# A nanobody against a Flavobacteriales Hsp90 activator homologue domain

The target was the Activator of Hsp90 ATPase homologue 1/2-like C-terminal domain-containing protein from Flavobacteriales.

Target sequence: MVRIIFFALLLIGCGTTETEYSVQSEASDNKLETAVRENDDRFVNESQSIAASPIEVWEVVTSAAHAKELGAEFDKGSFIESDWKLGSPVHFKYEPNKTVSTGTITQLRESEFIQVDYDFQGVAYTEQWSIQPSETGSRIAIYAGPYTAQLEAQKVVWNNYLLKVKEIAER

Starting nanobody, numbered sequentially along the chain: QVQLQESGGGLVQAGGSLRLSCAASGNIYIIPFMGWYRQAPGKEREFVAAIGFSGNTYYADSVKGRFTISRDNAKNTVYLQMNSLKPEDTAVYYCASFIGHYWGQGTQVTVSS

Predicted complex (target, then binder):
Amino acid sequence: MVRIIFFALLLIGCGTTETEYSVQSEASDNKLETAVRENDDRFVNESQSIAASPIEVWEVVTSAAHAKELGAEFDKGSFIESDWKLGSPVHFKYEPNKTVSTGTITQLRESEFIQVDYDFQGVAYTEQWSIQPSETGSRIAIYAGPYTAQLEAQKVVWNNYLLKVKEIAER
Amino acid sequence: QVQLQESGGGLVQAGGSLRLSCAASGNIYIIPFMGWYRQAPGKEREFVAAIGFSGNTYYADSVKGRFTISRDNAKNTVYLQMNSLKPEDTAVYYCASFIGHYWGQGTQVTVSS
């Protein structure tokens, strides 16, 4: 049996409970995606089941038509603006048109995965959307961080966002 | 470079009130979320409250209804009004930016019975 063994230096995930990402026991089944996600309790790791297809969920999270409704779950008047192409900027803004921060889309797989990377004055921060098909529609997950402060507040915010995605996608 | 400075801590009797301030200075841009943490001796640092730029607020269950977070964006200052204080609120209180890159040095709050 050939195993691809890599140091578990990649800390992705949160906590040690069954409901959080954890160090997987082995990386033996991840031939093309070689990173083993580790527990990192500084990251939001939340998910939501949605009774809509991955394509429908993707449209909700990447549509300008929904951006302000989704952004309101973070803060009143906030929204994300992007053309959602690999390498393109993602602007976090407040109405009417004030850009607060800008990230870059560093991974994009349509209807499956988005990664946006930010650099806040030398501090790296990442947001990931994962969308997987399920028997009842889709499961969307957010992995965002690291947060060395505000983690509990950010968990609440991201769960409200995910519930809003569900609401819009199921209309 | 952003600097955060807490003030307003002190000694207070149980049932009393204090108001903490966190002033942000230096190369300040809009800071979307700021908040408060606290750490009692021998315990891990715990979340207290956070506030978004436009005023959305979040609280730990242990302080809901007793503590109120607010901000004055013109002064780049966040406040924590602490009412009905209990001895278990005794801690060093820290303010921090949303991802935790900037932390204040802390202000001591001591609640006596």
């Amino acid at each position: 049996m050939v195993r691809i063994i890599f140091f578990a230096l990649l800390l992705i995930g949160c906590g040690t409970t069954e409901t959080e990402y954890s160090v997987q026991s082995e990386a033996s089944d991840n031939k093309l995606e070689t990173a083993v996600r580790e527990n990192d309790d500084r990251f939001v790791n939340e998910s939501q089941s949605i009774a809509a297809s991955p394509i429908e969920v993707w449209e909700v999270v990447t549509s300008a038509a929904h951006a302000k409704e989704l952004g309101a779950e973070f803060d009143k008047g906030s929204f994300i603006e992007s053309d959602w192409k690999l390498g393109s900027p993602v602007h976090f803004k407040y109405e009417p048109n004030k850009t607060v921060s800008t990230g870059t889309i560093t991974q994009l797989r349509e209807s499956e995965f988005i990664q946006v990377d930010y650099d806040f004055q030398g501090v790296a921060y990442t947001e990931q959307w994962s969308i997987q098909p399920s028997e009842t529609g889709s499961r969307i997950a957010i992995y965002a961080g690291p947060y060395t402060a505000q983690l509990e507040a950010q968990k609440v915010v991201w769960n409200n966002y995910l519930l809003k995605v569900k609401e819009i996608a199921e209309r | 470079q952003v600097q955060l400075q807490e003030s307003g801590g002190g000694l207070v009797q149980a049932g009393g009130s204090l108001r903490l301030s966190c002033a942000a200075s230096g190369n300040i841009y809009i800071i979307p979320f700021m908040g408060w943490y606290r750490q009692a001796p021998g315990k891990e640092r715990e979340f207290v409250a956070a506030i978004g730029f436009s005023g959305n607020t979040y609280y730990a269950d242990s302080v809901k209804g007793r503590f109120t977070i607010s901000r004055d964006n013109a002064k780049n200052t966040v406040y924590l009004q602490m009412n009905s204080l209990k001895p278990e609120d005794t801690a060093v209180y820290y303010c921090a930016s949303f991802i935790g890159h900037y932390w204040g040095q802390g202000t001591q709050v001591t609640v006596s019975s």

Every structure and every effect on binding described here was a computational prediction, not a measurement.

## CDR3 and the neighbouring loops

We begin with a mutant that changed the binder's serine 54 to aspartate and phenylalanine 98 to methionine. Ser54, in CDR2, had hydrogen-bonded to the target's Asp75 and Lys76, while Phe98, in CDR3, had rested against the target's Phe120 and Tyr147. The double mutation severely compromised predicted affinity. No reliable binding arrangement emerged. A negative charge beside Asp75 and the loss of an aromatic ring were both plausible causes.

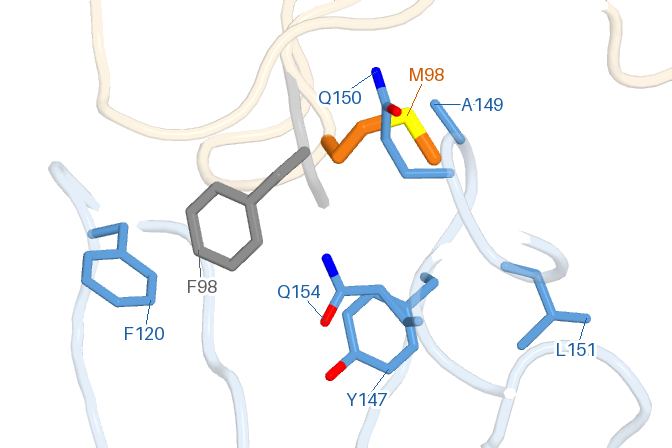
Phenylalanine 98 to methionine near the target's Phe120 and Tyr147, with the mutant overlaid on the earlier pose (old side chain gray, new one orange, target residues blue). Each close-up shows one of several predicted models, with close polar atoms joined by dashes; the description keeps to bonds found in a majority of the models.

The next mutant changed glycine 35 to proline and phenylalanine 98 to tyrosine. The binder's Gly35 had only grazed the target's Gln150, and Phe98 had its aromatic partners as before. A note on this pair: predicted binding went down sharply. The complex could not be placed with confidence. Proline may have distorted the strand leaving CDR1, or the added hydroxyl may have suited the aromatic patch poorly.

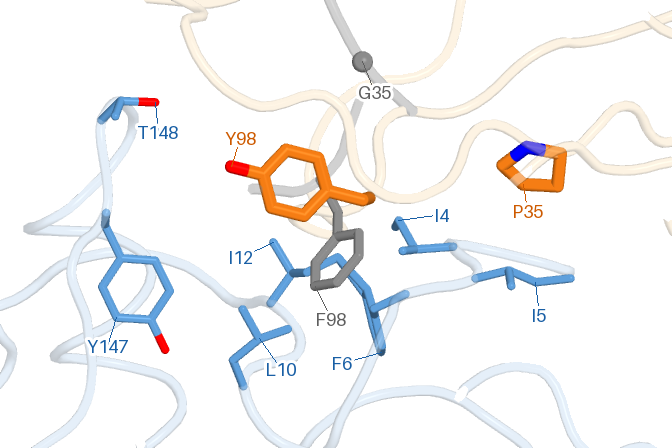
Phenylalanine 98 to tyrosine and glycine 35 to proline, with the target's Phe6, Tyr147 and Thr148.

Then came proline 32 to glycine with histidine 101 to proline. Pro32, in CDR1, had lightly brushed the target's Asp75, Tyr94 and Val100, and His101, in CDR3, had leaned on the target's Val123. The binder bearing both was predicted to stick far worse than the running best, still the starting design. It found no dependable pose. Loosening one loop while constraining another could have disturbed the shape of either.

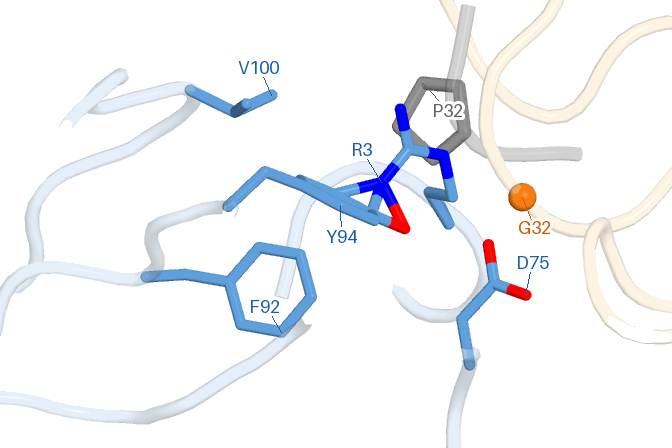
Proline 32 to glycine, with the target's Asp75, Phe92, Tyr94 and Val100.

## CDR2, the Asp75 loop and the nearby helix

A single substitution followed, tyrosine 58 to leucine. The binder's Tyr58 had lain against Val156 and Val157 on a target helix. Judged against the running best, leucine conferred greatly diminished predicted binding. No convincing complex formed. Since leucine is also hydrophobic, the position probably needed the reach or flat face of a ring.

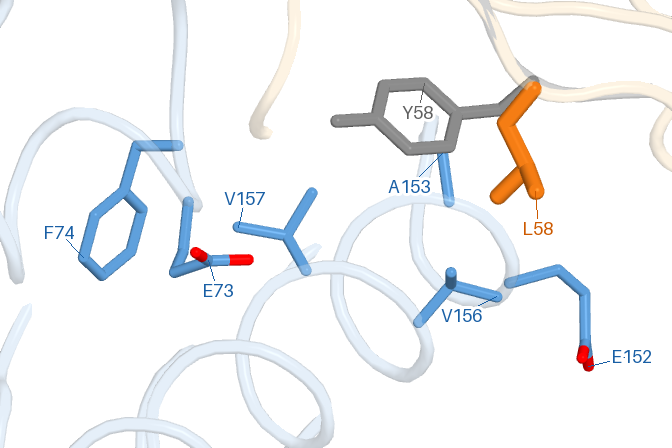
Tyrosine 58 to leucine near the target's Val156 and Val157, with the mutant overlaid on the earlier pose.

Next were tyrosine 29 to phenylalanine and serine 54 to glycine. The binder's Tyr29 had skimmed the target's Gln121, and Ser54 had engaged Asp75 and Lys76. Put simply, the pair made this binder stick more tightly in the prediction, and it became the running best. Phe29 made no lasting contact, while Gly54 kept the backbone hydrogen bond to Asp75. The pose shifted: the binder's Asn56 bonded to the target's Lys76 backbone, though its Ile99 left the target's Tyr125 and Tyr147. Glycine may have let CDR2 settle more comfortably, but neither substitution was tested alone.

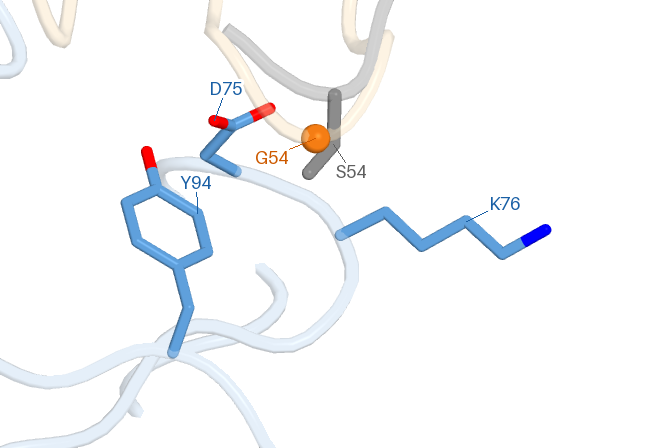
Serine 54 to glycine, with the target's Asp75, Lys76 and Tyr94.

On that new background came glycine 54 to asparagine and tyrosine 58 to asparagine. The binder's Gly54 had held the target's Asp75 through its backbone, and Tyr58 had touched Val157. One would expect this mutant, compared with the running best, to bind far more weakly. Its placement on the target was uncertain. Losing the ring at 58 could have been enough, whatever happened at 54.

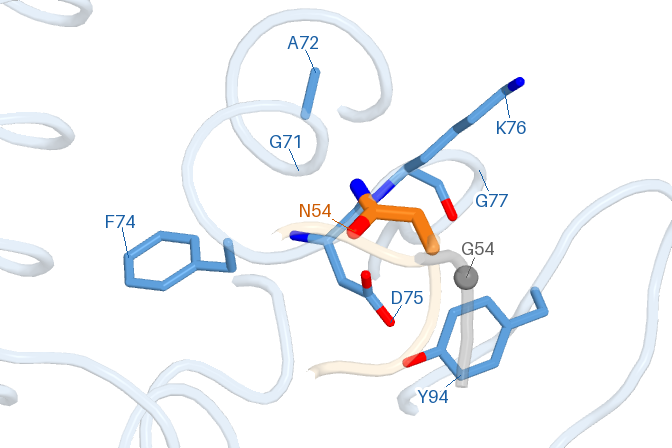
Glycine 54 to asparagine near the target's Asp75 and Lys76, with the mutant overlaid on the earlier pose.

Another mutant changed glycine 54 to valine and tyrosine 58 to valine, starting from those same contacts. These mutations badly compromised predicted affinity. Again there was no trustworthy pose. Valine lacked the reach of a ring at 58, and its branching may also have strained the turn at 54.

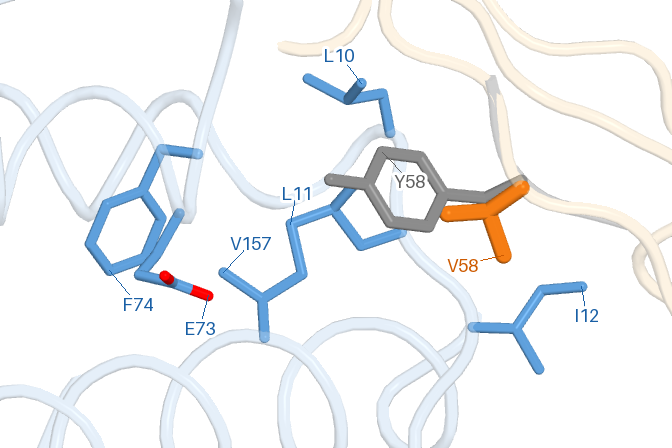
Tyrosine 58 to valine near the target's Phe74 and Val157, with the mutant overlaid on the earlier pose.

Elsewhere in CDR2 came glycine 52 to asparagine and asparagine 56 to serine. Gly52 had been in faint contact with the target's Asp75, while Asn56 had bonded to Asp75 and to the backbones of Ala72 and Lys76. A note on these substitutions: predicted binding went down. In a shifted pose, Asn52 reached the target's Phe74 backbone and Ser56 held Asp75, but the bonds from 56 to Ala72 and Lys76 were gone. Serine was perhaps too short, or Asn52 may have crowded the loop.

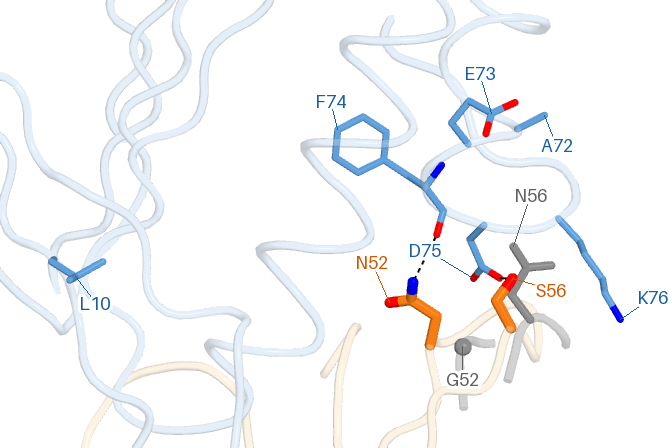
Asparagine 56 to serine and glycine 52 to asparagine, with the target's Ala72, Phe74, Asp75 and Lys76.

Glycine 52 to lysine was then tried alone, at that same light contact with Asp75. The binder bearing it was predicted to stick worse than the running best. Lys52 lay against the target's Asp75 and bonded to Gln154 and the Phe74 backbone. However, the pose moved, and the binder's Phe53 and Gly55 lost their backbone bonds to Asp75. As with asparagine, a side chain here seemed to gain contacts of its own while unsettling the loop.

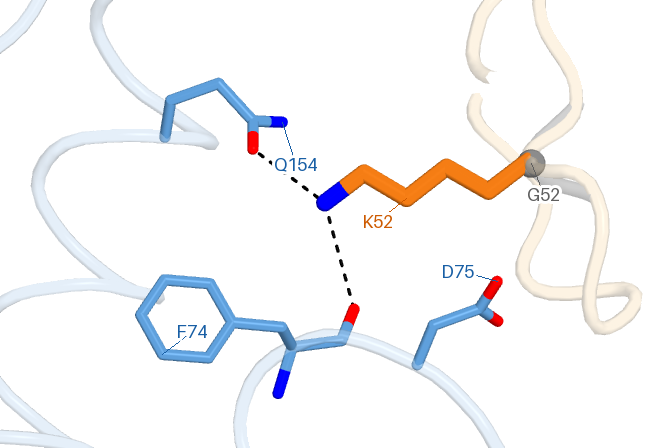
Glycine 52 to lysine, with the target's Phe74, Asp75 and Gln154 and the old binder overlaid on the new pose.

The next substitution was isoleucine 51 to proline. The binder's Ile51 had made no persistent contact with the target. Judged against the running best, proline conferred much poorer predicted binding. No credible pose remained. Target contacts did not explain this, but proline lacks a backbone NH and may have disrupted the strand supporting CDR2.

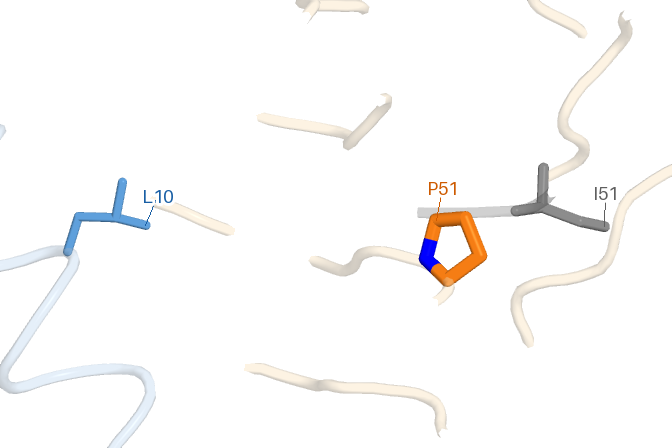
Isoleucine 51 to proline, with the target's Leu10.

## Position 99 and the target's aromatic cluster

We turn to tyrosine 58 to phenylalanine with isoleucine 99 to tyrosine. The binder's Tyr58 had touched the target's Val157, and Ile99 had touched Phe120. Put simply, the modelled binder stuck about as before, and the running best was kept. In a shifted pose, Phe58 covered the target's Ala153, Val156 and Val157. Tyr99 met Phe120 and Tyr125 and bonded through its backbone to Thr148, while the binder's Phe98 lost Tyr147. The ring at 58 appeared to matter more than its hydroxyl, although the two substitutions could have offset each other.

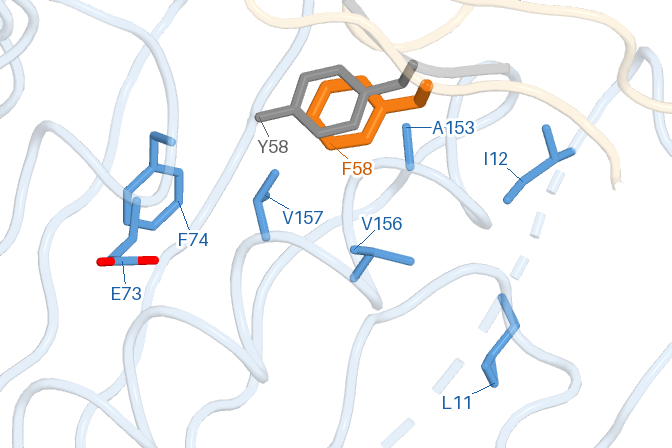
Tyrosine 58 to phenylalanine, with the target's Ala153, Val156 and Val157.

Isoleucine 99 to leucine came next, again starting from the contact with the target's Phe120. One would expect this mutant to bind more tightly than the running best, which it replaced. Leu99 nestled among the target's Phe120, Tyr125 and Tyr147, with a backbone bond to Thr148. As the pose adjusted, the binder's Phe98 gained Phe120 and its Pro32 gained the target's Phe92. Leucine is the same size as isoleucine but branches farther from the backbone, which probably fitted the cluster better.

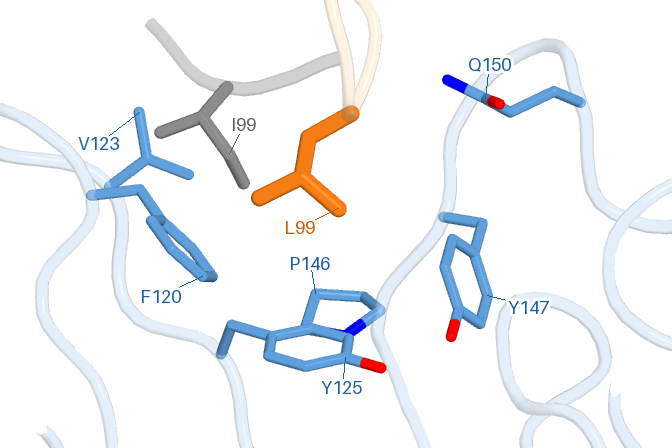
Isoleucine 99 to leucine, with the target's Phe120, Tyr125 and Tyr147 and the old binder overlaid on the new pose.

Then came glycine 55 to serine and leucine 99 to lysine. The binder's Gly55 had made a backbone bond to the target's Asp75, and Leu99 had filled the aromatic cluster. The double mutation compromised predicted affinity. Ser55 merely brushed Asp75, and Lys99 had no stable partner. A charge was probably unwelcome among those rings, though the lost CDR2 bond could also have contributed.

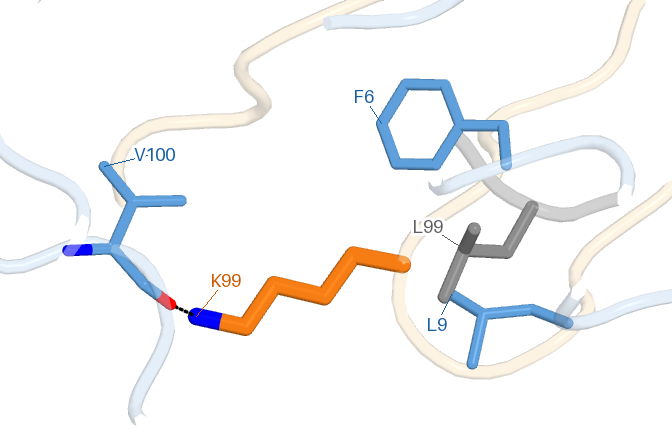
Leucine 99 to lysine, with the target's Phe6, Leu9 and Val100 and the old binder overlaid on the new pose.

## CDR1 and the surfaces around it

The following mutant changed phenylalanine 33 to methionine and histidine 101 to glutamine. The binder's Phe33 had pressed on the target's Asp75, and His101 on Val123. A note on this pair: predicted binding went up, giving a new running best. Met33 lay against the target's Gln150, and Gln101 kept Val123. The binder's Ile30 also gained a backbone bond to Gln121, and Pro32 reached Phe120. Flexible methionine may have let CDR1 sit closer, but the credit could not be divided between the substitutions.

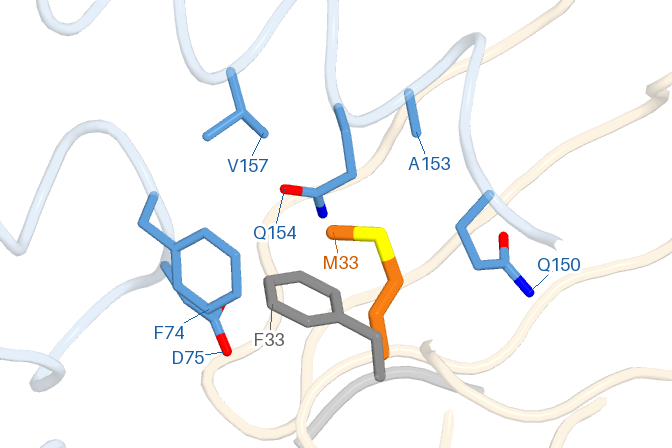
Phenylalanine 33 to methionine, with the target's Phe74, Asp75, Gln150 and Gln154.

Next came proline 32 to threonine with phenylalanine 98 to tyrosine. The binder's Pro32 now touched the target's Phe92, Val100 and Phe120, while Phe98 touched Phe120, Tyr147 and Gln154. The binder bearing both was predicted to stick far worse than the running best. Thr32 kept only Val100, Tyr98 lost Gln154, and the binder's Phe29 and Ile30 both let go of Gln121. Proline may have been holding CDR1 in shape, although tyrosine at 98 had also appeared in an earlier steep loss.

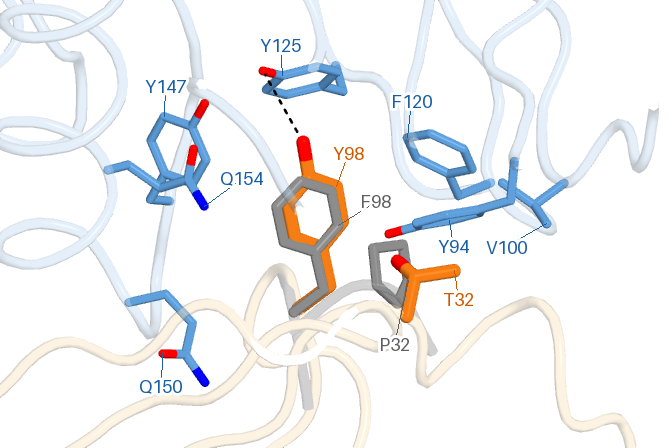
Phenylalanine 98 to tyrosine and proline 32 to threonine, with the target's Val100, Phe120, Tyr147 and Gln154.

Another mutant changed isoleucine 30 to alanine and glycine 35 to lysine. The binder's Ile30 had covered the target's Tyr94, Lys98 and Val100 and bonded to Gln121, whereas Gly35 had scarcely met Gln150. Judged against the running best, the pair conferred sharply diminished predicted binding. No well-defined complex resulted. Alanine removed hydrophobic surface, and lysine may have found no room at 35.

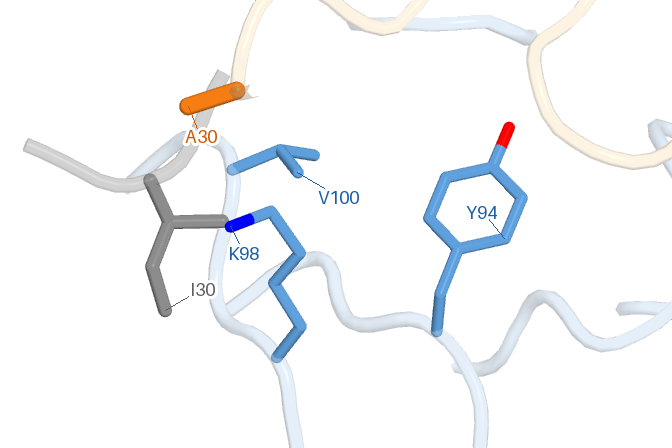
Isoleucine 30 to alanine, with the target's Tyr94, Lys98 and Val100.

Phenylalanine 53 to methionine was paired with serine 97 to tyrosine. The binder's Phe53 had rested on the target's Tyr94 and made a backbone bond to Asp75, and Ser97 had made one to Gln150. Put simply, the pair made the modelled binder stick much less tightly. Met53 kept both contacts, but Tyr97 only skimmed Ala149 and Gln150, and CDR1 lost its hold on the target's Phe92, Tyr94 and Gln121. Bulk at 97 was a plausible cause, though it was not isolated.

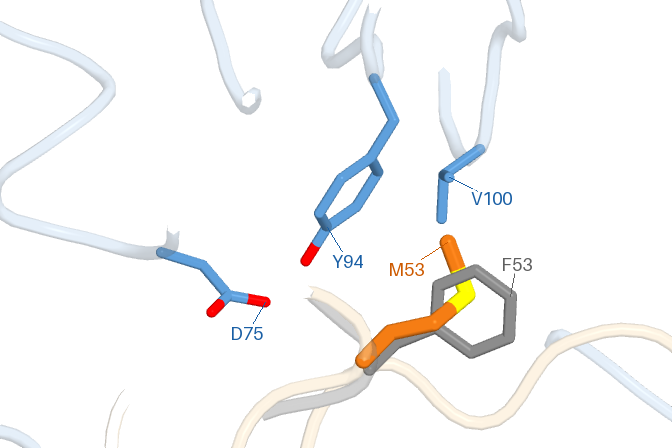
Phenylalanine 53 to methionine, with the target's Asp75, Tyr94 and Val100 and the old binder overlaid on the new pose.

## The interface as a whole

The best design overall carried tyrosine 29 to phenylalanine, phenylalanine 33 to methionine, serine 54 to glycine, isoleucine 99 to leucine and histidine 101 to glutamine. It was predicted to bind far better than the start, with a confidently modelled interface.

Final sequence: QVQLQESGGGLVQAGGSLRLSCAASGNIFIIPMMGWYRQAPGKEREFVAAIGFGGNTYYADSVKGRFTISRDNAKNTVYLQMNSLKPEDTAVYYCASFLGQYWGQGTQVTVSS

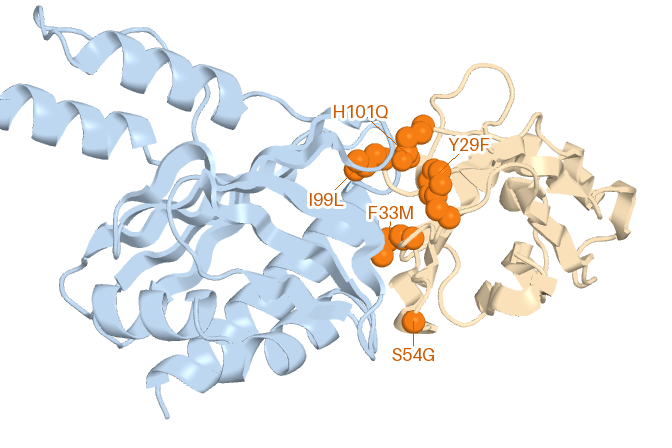
The whole final complex, with the target pale blue, the binder pale orange and the side chains that differ from the start as orange spheres.

The predictions favored hydrophobic CDR3 side chains against the target's Phe120, Tyr125 and Tyr147: phenylalanine at 98 and, most clearly, leucine at 99. Beside them, the binder's small Ala96 and Ser97 offered backbone bonds to the target's Gln150. In CDR1, the favored designs kept Ile30 and Pro32 against the target's strands around Phe92, Tyr94 and Val100. Met33 and Gln101 were supported only as a pair, as were Phe29 and Gly54.

Around the target's Asp75, the predictions favored a compact CDR2 that bonded through its backbone, with glycine at 52, 54 and 55, Phe53 against the target's Tyr94, and Asn56 reaching the target's backbone. Position 58 appeared to need an aromatic ring against the target's Val156 and Val157. The framework residues Tyr37, Phe47 and Trp103 also met the target from Ala149 to Ala153, but were never varied.

The clearest things to avoid were leucine at 58, lysine at 52 and proline at 51. Paired substitutions also cautioned against a charge at 99, bulk at 35 or 97, proline at 35 or 101, and replacing Ile30, Pro32 or Phe98.